# A minibinder against a bacterial glycine cleavage system H protein

The target was a bacterial H protein, the small lipoyl carrier of the glycine cleavage system. The site was a largely acidic surface of strands, loops and short helices, with a tyrosine and a valine among the charged side chains. The binder was a helical chain of 63 residues. All structures and binding effects described here were predicted by computation, and none was measured in a laboratory.

Target sequence: MKKFAESHEYVIVEGNVGTVGISVGAADELGDITYVDLPEVGKEIKKGDAVCSVESVKSAGDIYSPVSGKIIEVNSDLEDAPEKINEDAEGEGWIYKIELSDESELDSLKDED

Starting binder: PSRRDKRRFRGFLRFILARMEEGRSREELEEYAREFYERFPQLREFAARIIREVIDLYDRRNQ

Structure prediction before any mutation:
Amino acid sequence: MKKFAESHEYVIVEGNVGTVGISVGAADELGDITYVDLPEVGKEIKKGDAVCSVESVKSAGDIYSPVSGKIIEVNSDLEDAPEKINEDAEGEGWIYKIELSDESELDSLKDED
Amino acid sequence: PSRRDKRRFRGFLRFILARMEEGRSREELEEYAREFYERFPQLREFAARIIREVIDLYDRRNQ
Repeated sequence: MKKFAESHEYVIVEGNVGTVGISVGAADELGDITYVDLPEVGKEIKKGDAVCSVESVKSAGDIYSPVSGKIIEVNSDLEDAPEKINEDAEGEGWIYKIELSDESELDSLKDED
Repeated sequence: PSRRDKRRFRGFLRFILARMEEGRSREELEEYAREFYERFPQLREFAARIIREVIDLYDRRNQ
């Protein structure tokens, strides 16, 4: 199941784990990404919190979590190859995985960006 | 330079190399570099020689 926030983050849900990143459109709007400030594994976050940030040559954007939970994994490939977000934002460009604490939050998210 | 600054520079270098694969002009590459140094002036001395050498090699290959 894939859902989108108003701020253009997505979450792909499998069981009680959500994979979070930014939509293809958001990646295109930012331009060529050169740095990702990855969050720490184990951090507890709430829906709408600024979790991390993404920098391009010309701009920067905060990533707001579409869901609440505990971060259980980050995409360490983005440390050396942040352009993977531009190449495959909704696949290999995922940013973090979160163990969901409130699955009802998915009901308020959009089915499409 | 800090670990974060080194990652920023590596990402920027990868960006520059990708623009070279696209055939962007030397002038465009130099503009990108100027913008990078304005955002991260602490990296100017470290990065400027490397970026200039990479751009010079690119320019020679396209002559």

In the starting model, binder helix 1 lay across target Y35, with its arginines reaching target D32, D37, E55, E79, D80 and E83. Helix 2 met the target backbone at S56 and V57. Each round mutated the best design so far and was compared with it.

## The binder's helices and the target's acidic face

Round 1 combined R4->Y and R19->M in helix 1. Binder R4 had hydrogen-bonded to target Y35 and formed a salt bridge with D37, while binder R19 had paired with target D32. Under these mutations, predicted affinity fell sharply, and both were dropped. The variant had no reliable bound pose. Losing two positive charges opposite carboxylates was a plausible cause, though their separate costs were unknown.

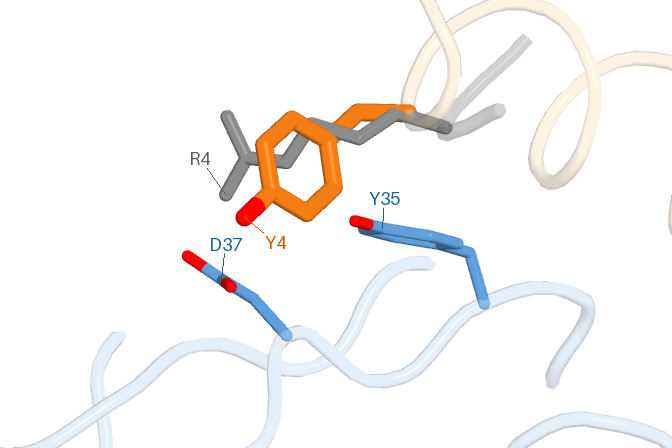
R4->Y beside target Y35 and D37, with the old side chain in gray, the new one in orange and target residues in blue. These views use one predicted model apiece and draw its polar contacts as dashes; some don't hold up in repeat predictions, and the text doesn't count them.

Round 2 made R52->E in helix 3, where the arginine had no persistent contact with the target. The likely effect was that predicted binding became neither stronger nor weaker, and the starting design stayed in place. The glutamate made no lasting contact either, so the position was probably too remote for the charge reversal to matter.

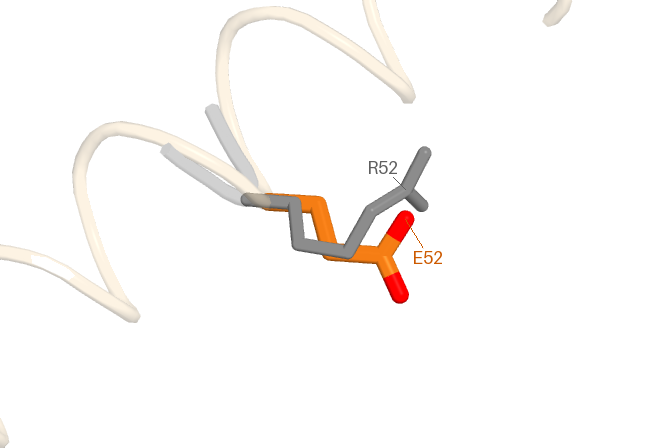
R52->E, with no target residue near enough to be drawn.

Round 3 paired F15->H with F40->H. Binder F15, in helix 1, had rested against target D32 and V57, and F40, in the loop after helix 2, had grazed target E55. The pair greatly weakened predicted binding and was discarded. No convincing complex emerged. Histidine is more polar than phenylalanine and may have packed poorly against the target or within the binder.

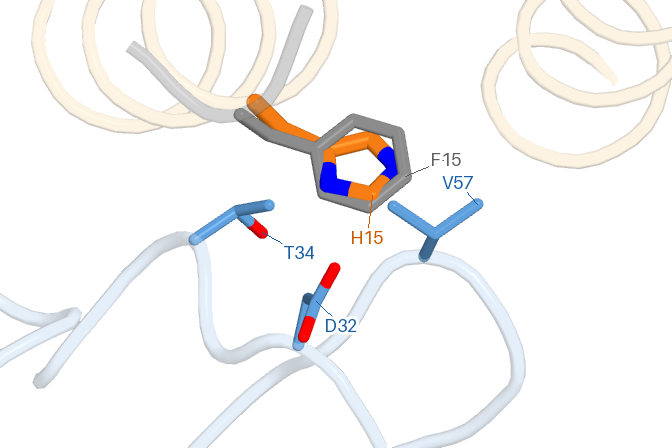
F15->H with target D32, T34 and V57.

Round 4 introduced G11->Y and R14->M in helix 1. Binder G11 had lightly touched target T34 and P82. Binder R14 had hydrogen-bonded to the backbone of target D80, packed against A81 and formed a salt bridge with E83. Here predicted binding got much worse, and neither mutation was kept. The binder could not be placed with confidence. A tyrosine may have been too bulky where glycine had let the helix approach closely, although the loss of the arginine's contacts could also have contributed.

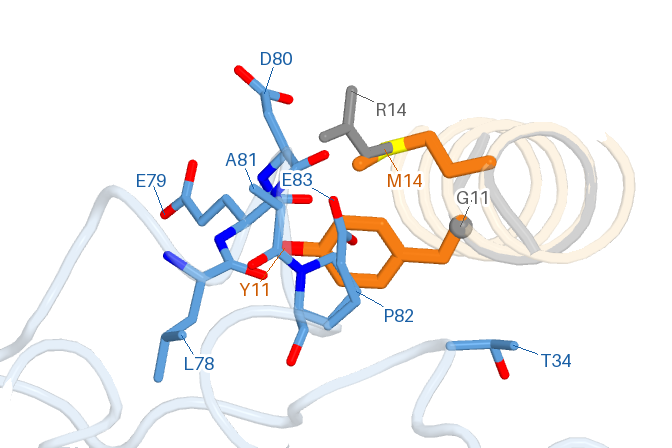
G11->Y and R14->M laid onto the earlier design's pose, with target T34 and L78 through E83.

Round 5 made R7->A and R8->I in helix 1. Both arginines had leaned on target Y35. Binder R7 had also packed against target E79 and hydrogen-bonded to Y35 and the V36 backbone, while R8 had paired with target E55. Under this combination, computed affinity dropped steeply, and the starting design remained the best design so far. No dependable pose was found. The shorter, nonpolar side chains probably gave up too much packing and polar contact around the tyrosine at once.

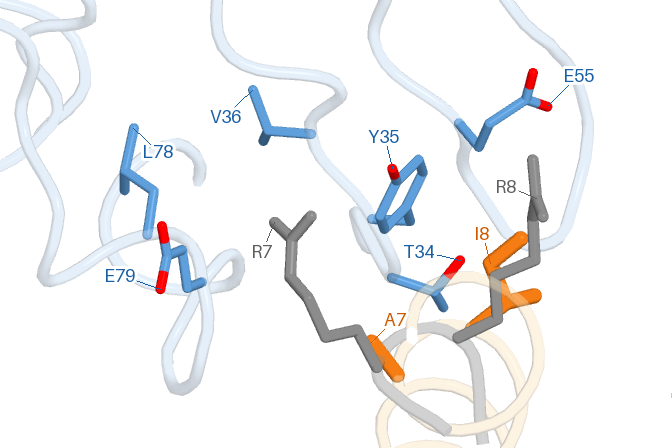
R7->A and R8->I with target Y35, V36, E55 and E79.

## Helix 2 and the target's E55 to S59 stretch

Round 6 made E35->M in helix 2, where the binder's glutamate had only brushed target V57. The predicted effect was stronger binding, and the mutation was carried forward. The methionine packed against V57. A flexible nonpolar side chain suits a valine better than a carboxylate does, and removing a negative charge near an acidic target may also have helped.

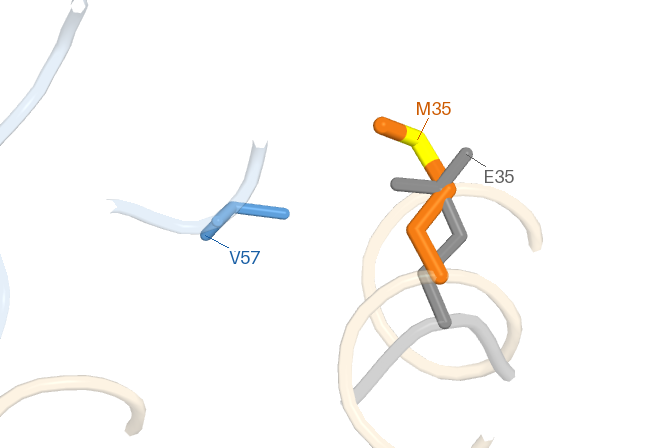
E35->M beside target V57.

Round 7 made F40->L in the binder's loop, whose phenylalanine by then packed against target E55. The mutation strengthened modelled binding and was retained. The leucine hardly reached E55, but binder R39 gained a salt bridge to it. The smaller side chain may have made room for the arginine while staying hydrophobic, which the histidine tried earlier had not.

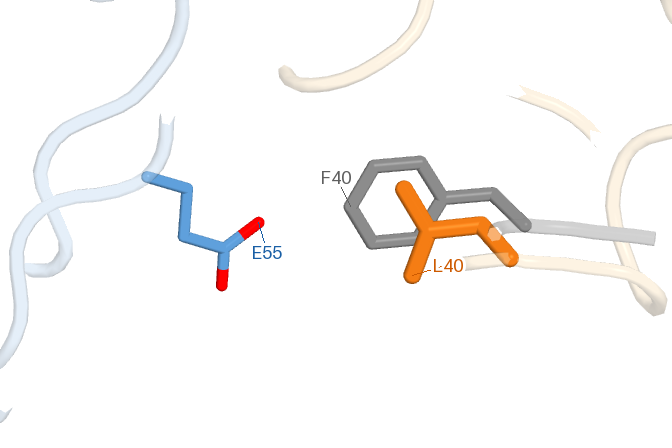
F40->L beside target E55.

Round 8 combined M35->R and R39->V in helix 2. Binder M35 was now lying against target K58. Binder R39 had paired with target E55, hydrogen-bonded to the backbone of S56 and V57, and packed against S59. With this pair, expected binding got far worse, so both were rejected. The model offered no trustworthy pose. Valine could supply none of the arginine's polar bonds, and a new positive charge near target K58 may have added repulsion.

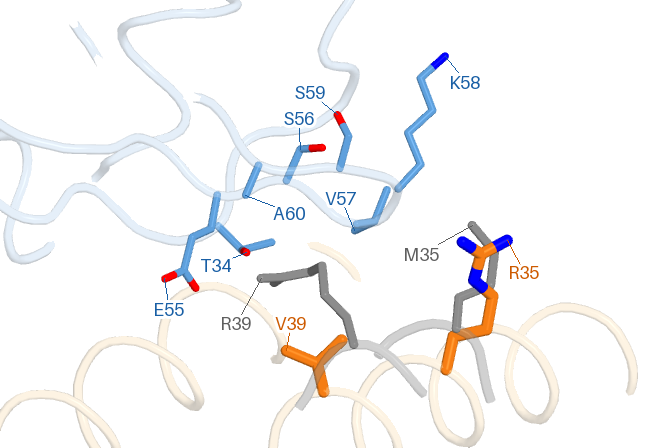
M35->R and R39->V with target E55 through A60.

## Helix 1 along the target's tyrosine and carboxylates

Round 9 made R8->Q and F12->W. Binder R8 had packed against target Y35 and paired with E55, and binder F12 had touched target V57. Under these mutations, predicted affinity held about steady, and they were not adopted. The glutamine kept the Y35 packing and hydrogen-bonded to E55, while the tryptophan reached both T34 and V57.

Nearby, binder R4 gained bonds to target Y35 and E55, and R7 gained one to the E79 backbone. Binder F15 lost contact with target T34, and R39 lost its E55 salt bridge. These gains and losses may have roughly cancelled.

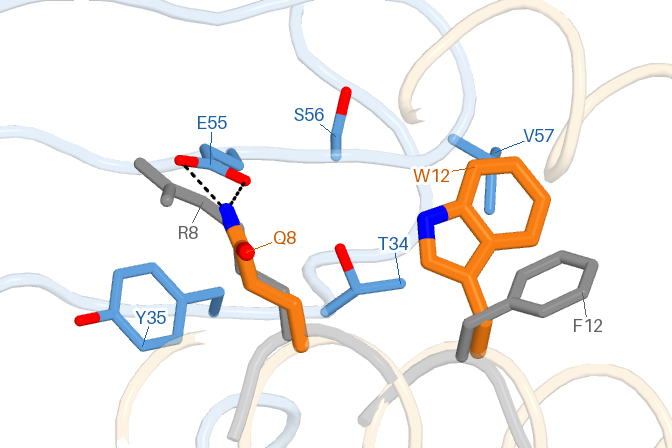
R8->Q and F12->W with target T34, Y35, E55 and V57.

Round 10 joined R19->K in helix 1 with A47->S in helix 3. Binder R19 had by then only a glancing contact with target D32, and A47 had no stable target contact. The likely effect was that predicted binding got stronger, and both mutations entered the best design so far. The lysine formed a salt bridge with D32, while the serine stayed off the interface. That bridge was the visible explanation, but an indirect contribution from the serine could not be excluded.

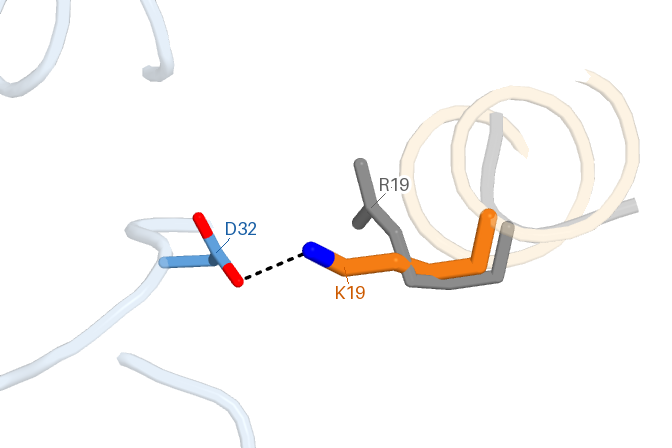
R19->K beside target D32.

Round 11 made R14->A alone, replacing the arginine that had bonded to the backbone of target D80 and the side chain of E83. It left predicted binding essentially unchanged and was not kept. The alanine made no steady target contact. Exposed polar bonds compete with water and may have been worth little here. In hindsight, this pointed toward G11->Y as the problem in round 4, though methionine at binder position 14 was never tested alone.

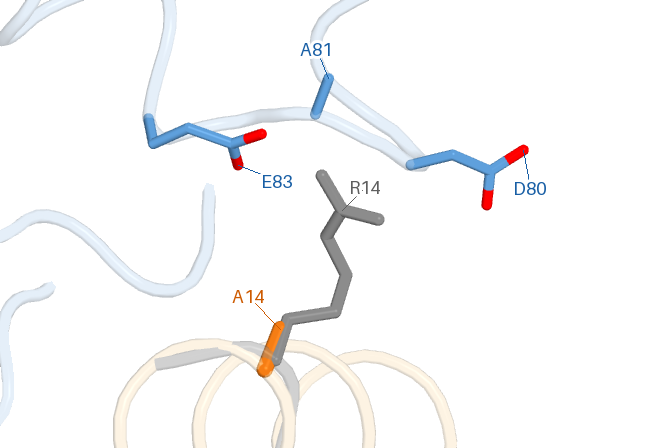
R14->A with target D80, A81 and E83.

## Binder positions around target V57 and Y35

Round 12 combined F15->R and R39->M. Binder F15 had packed against target D32, T34 and V57, while R39 had held target E55, the S56 and V57 backbone, and S59. In this case, computed binding got much worse, and the pair was set aside. No credible pose remained. The mutations put a charge beside the target's valine and removed a hydrogen-bond donor to the target's backbone, and either could have been responsible.

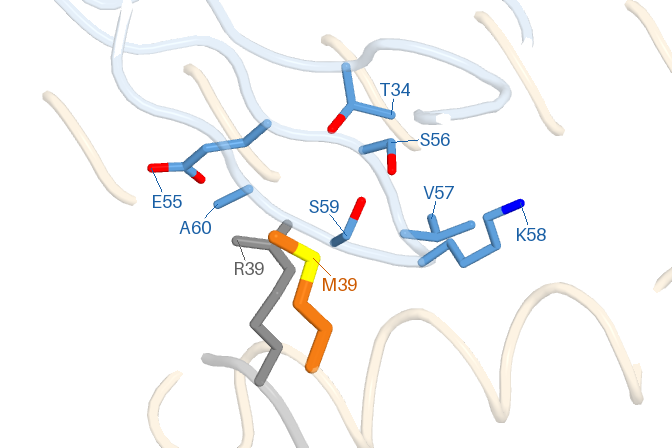
R39->M with target E55 through A60.

Round 13 made F15->Y, again replacing the ring that lay against target D32, T34 and V57. Under this mutation, modelled affinity stayed about level, and the phenylalanine remained. The tyrosine packed against the same residues, so its hydroxyl appeared to be tolerated without adding anything useful.

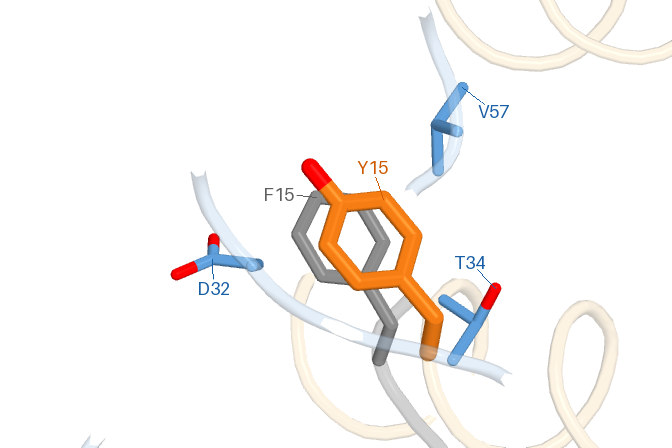
F15->Y with target D32, T34 and V57.

Round 14 made R39->Y alone, at the binder arginine that had engaged target E55, S56, V57 and S59. The expected effect was far weaker binding, and the arginine was kept. The tyrosine packed against E55 and hydrogen-bonded to it, but lost the backbone bonds and the S59 contact. This suggested that arginine's reach, charge and hydrogen-bond donors mattered here, consistent with the earlier valine and methionine variants.

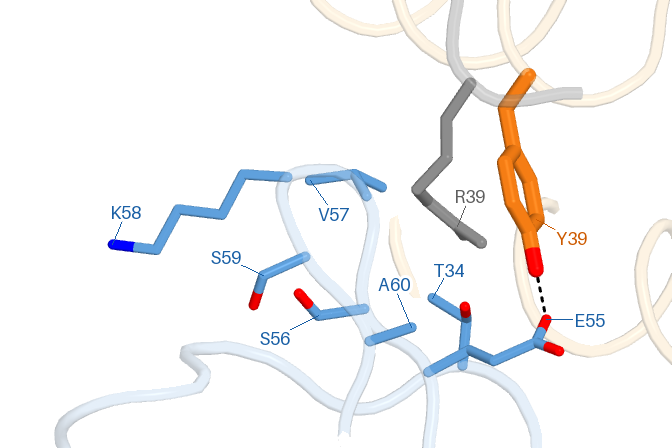
R39->Y with target E55 through A60.

Round 15 made R7->L and F15->V in helix 1. Binder R7 had packed against target Y35 and E79 and hydrogen-bonded to the V36 backbone, and F15 had covered target D32, T34 and V57. Together the mutations strengthened predicted binding, and both were carried forward. The leucine kept the Y35 and E79 packing without the hydrogen bond, and the valine kept D32 and V57.

Binder R3 gained a salt bridge to target E79, R39 gained packing against K58, and R4 traded its D37 bridge for packing against Y35. Compact hydrophobic side chains may have let the helix settle better, with leucine offering bulk that alanine had lacked. Neither mutation could be credited separately.

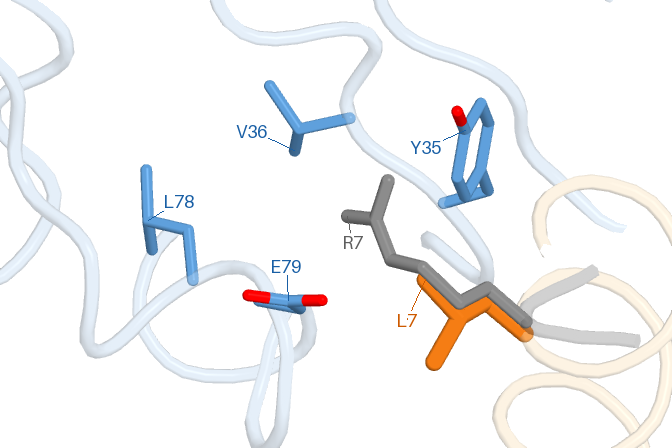
R7->L with target Y35, V36, L78 and E79.

Round 16 combined R14->E and R39->M. Binder R14 had bonded to target E83 and the D80 backbone, while R39 had bonded to the backbone of target S56 and V57 and packed against K58 and S59. With these mutations, predicted binding got far worse, and both were dropped. The glutamate sat close to the like-charged E83, and the methionine kept its packing but lost the backbone bonds. Repulsion and lost hydrogen bonding could each have contributed.

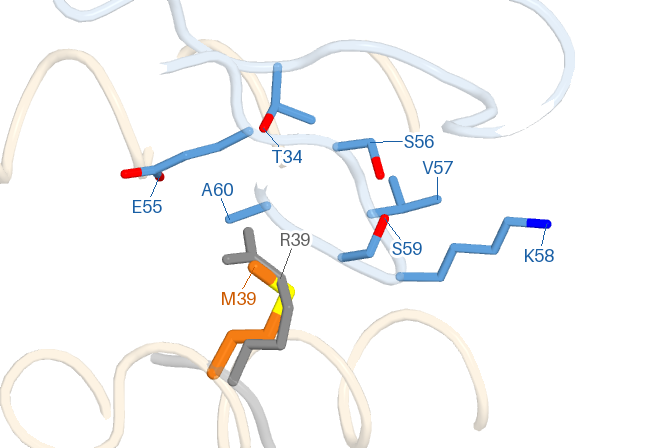
R39->M with target E55 through A60.

## The interface as a whole

The best design overall came from round 15 and carried R7->L, F15->V, R19->K, E35->M, F40->L and A47->S. It was predicted to bind far better than the starting design, with a confidently modelled interface.

Final binder: PSRRDKLRFRGFLRVILAKMEEGRSREELEEYARMFYERLPQLREFSARIIREVIDLYDRRNQ

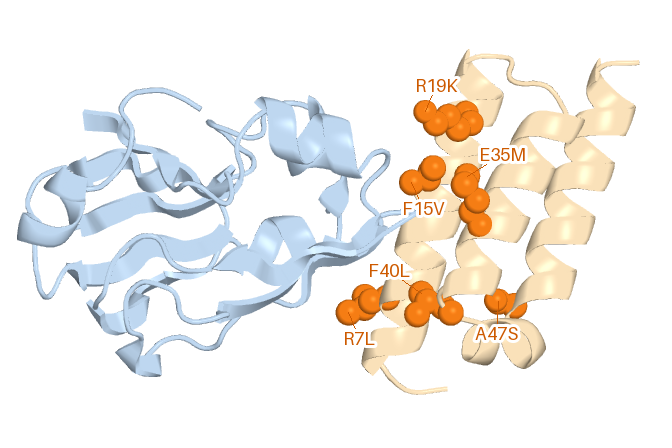
The final complex, with the target in pale blue, the binder in pale orange and the side chains that differ from the start as orange spheres.

The predictions favored an arginine at binder position 39, hydrogen-bonding to the backbone of target S56 and V57. Every variant that replaced it fared far worse. They also favored hydrophobic cover for target V57, supplied by binder F12, V15, Y32 and M35, with position 15 accepting either a ring or a valine. A leucine at binder position 40 was preferred to phenylalanine. Target Y35 was covered by binder R4, L7 and R8, and position 7 needed no charge in that setting.

Around these patches, the models favored positive side chains: binder R3 facing target E79, R8 facing E55, R10 facing D80 and K19 facing D32. Binder R14 paired with target E83 but could give way to alanine. The clearest thing to avoid was losing R39. On the less certain evidence of paired mutations, the predictions also argued against bulk at binder position 11, an acid at 14, histidine or arginine at 15, and removing two of the helix 1 arginines at once.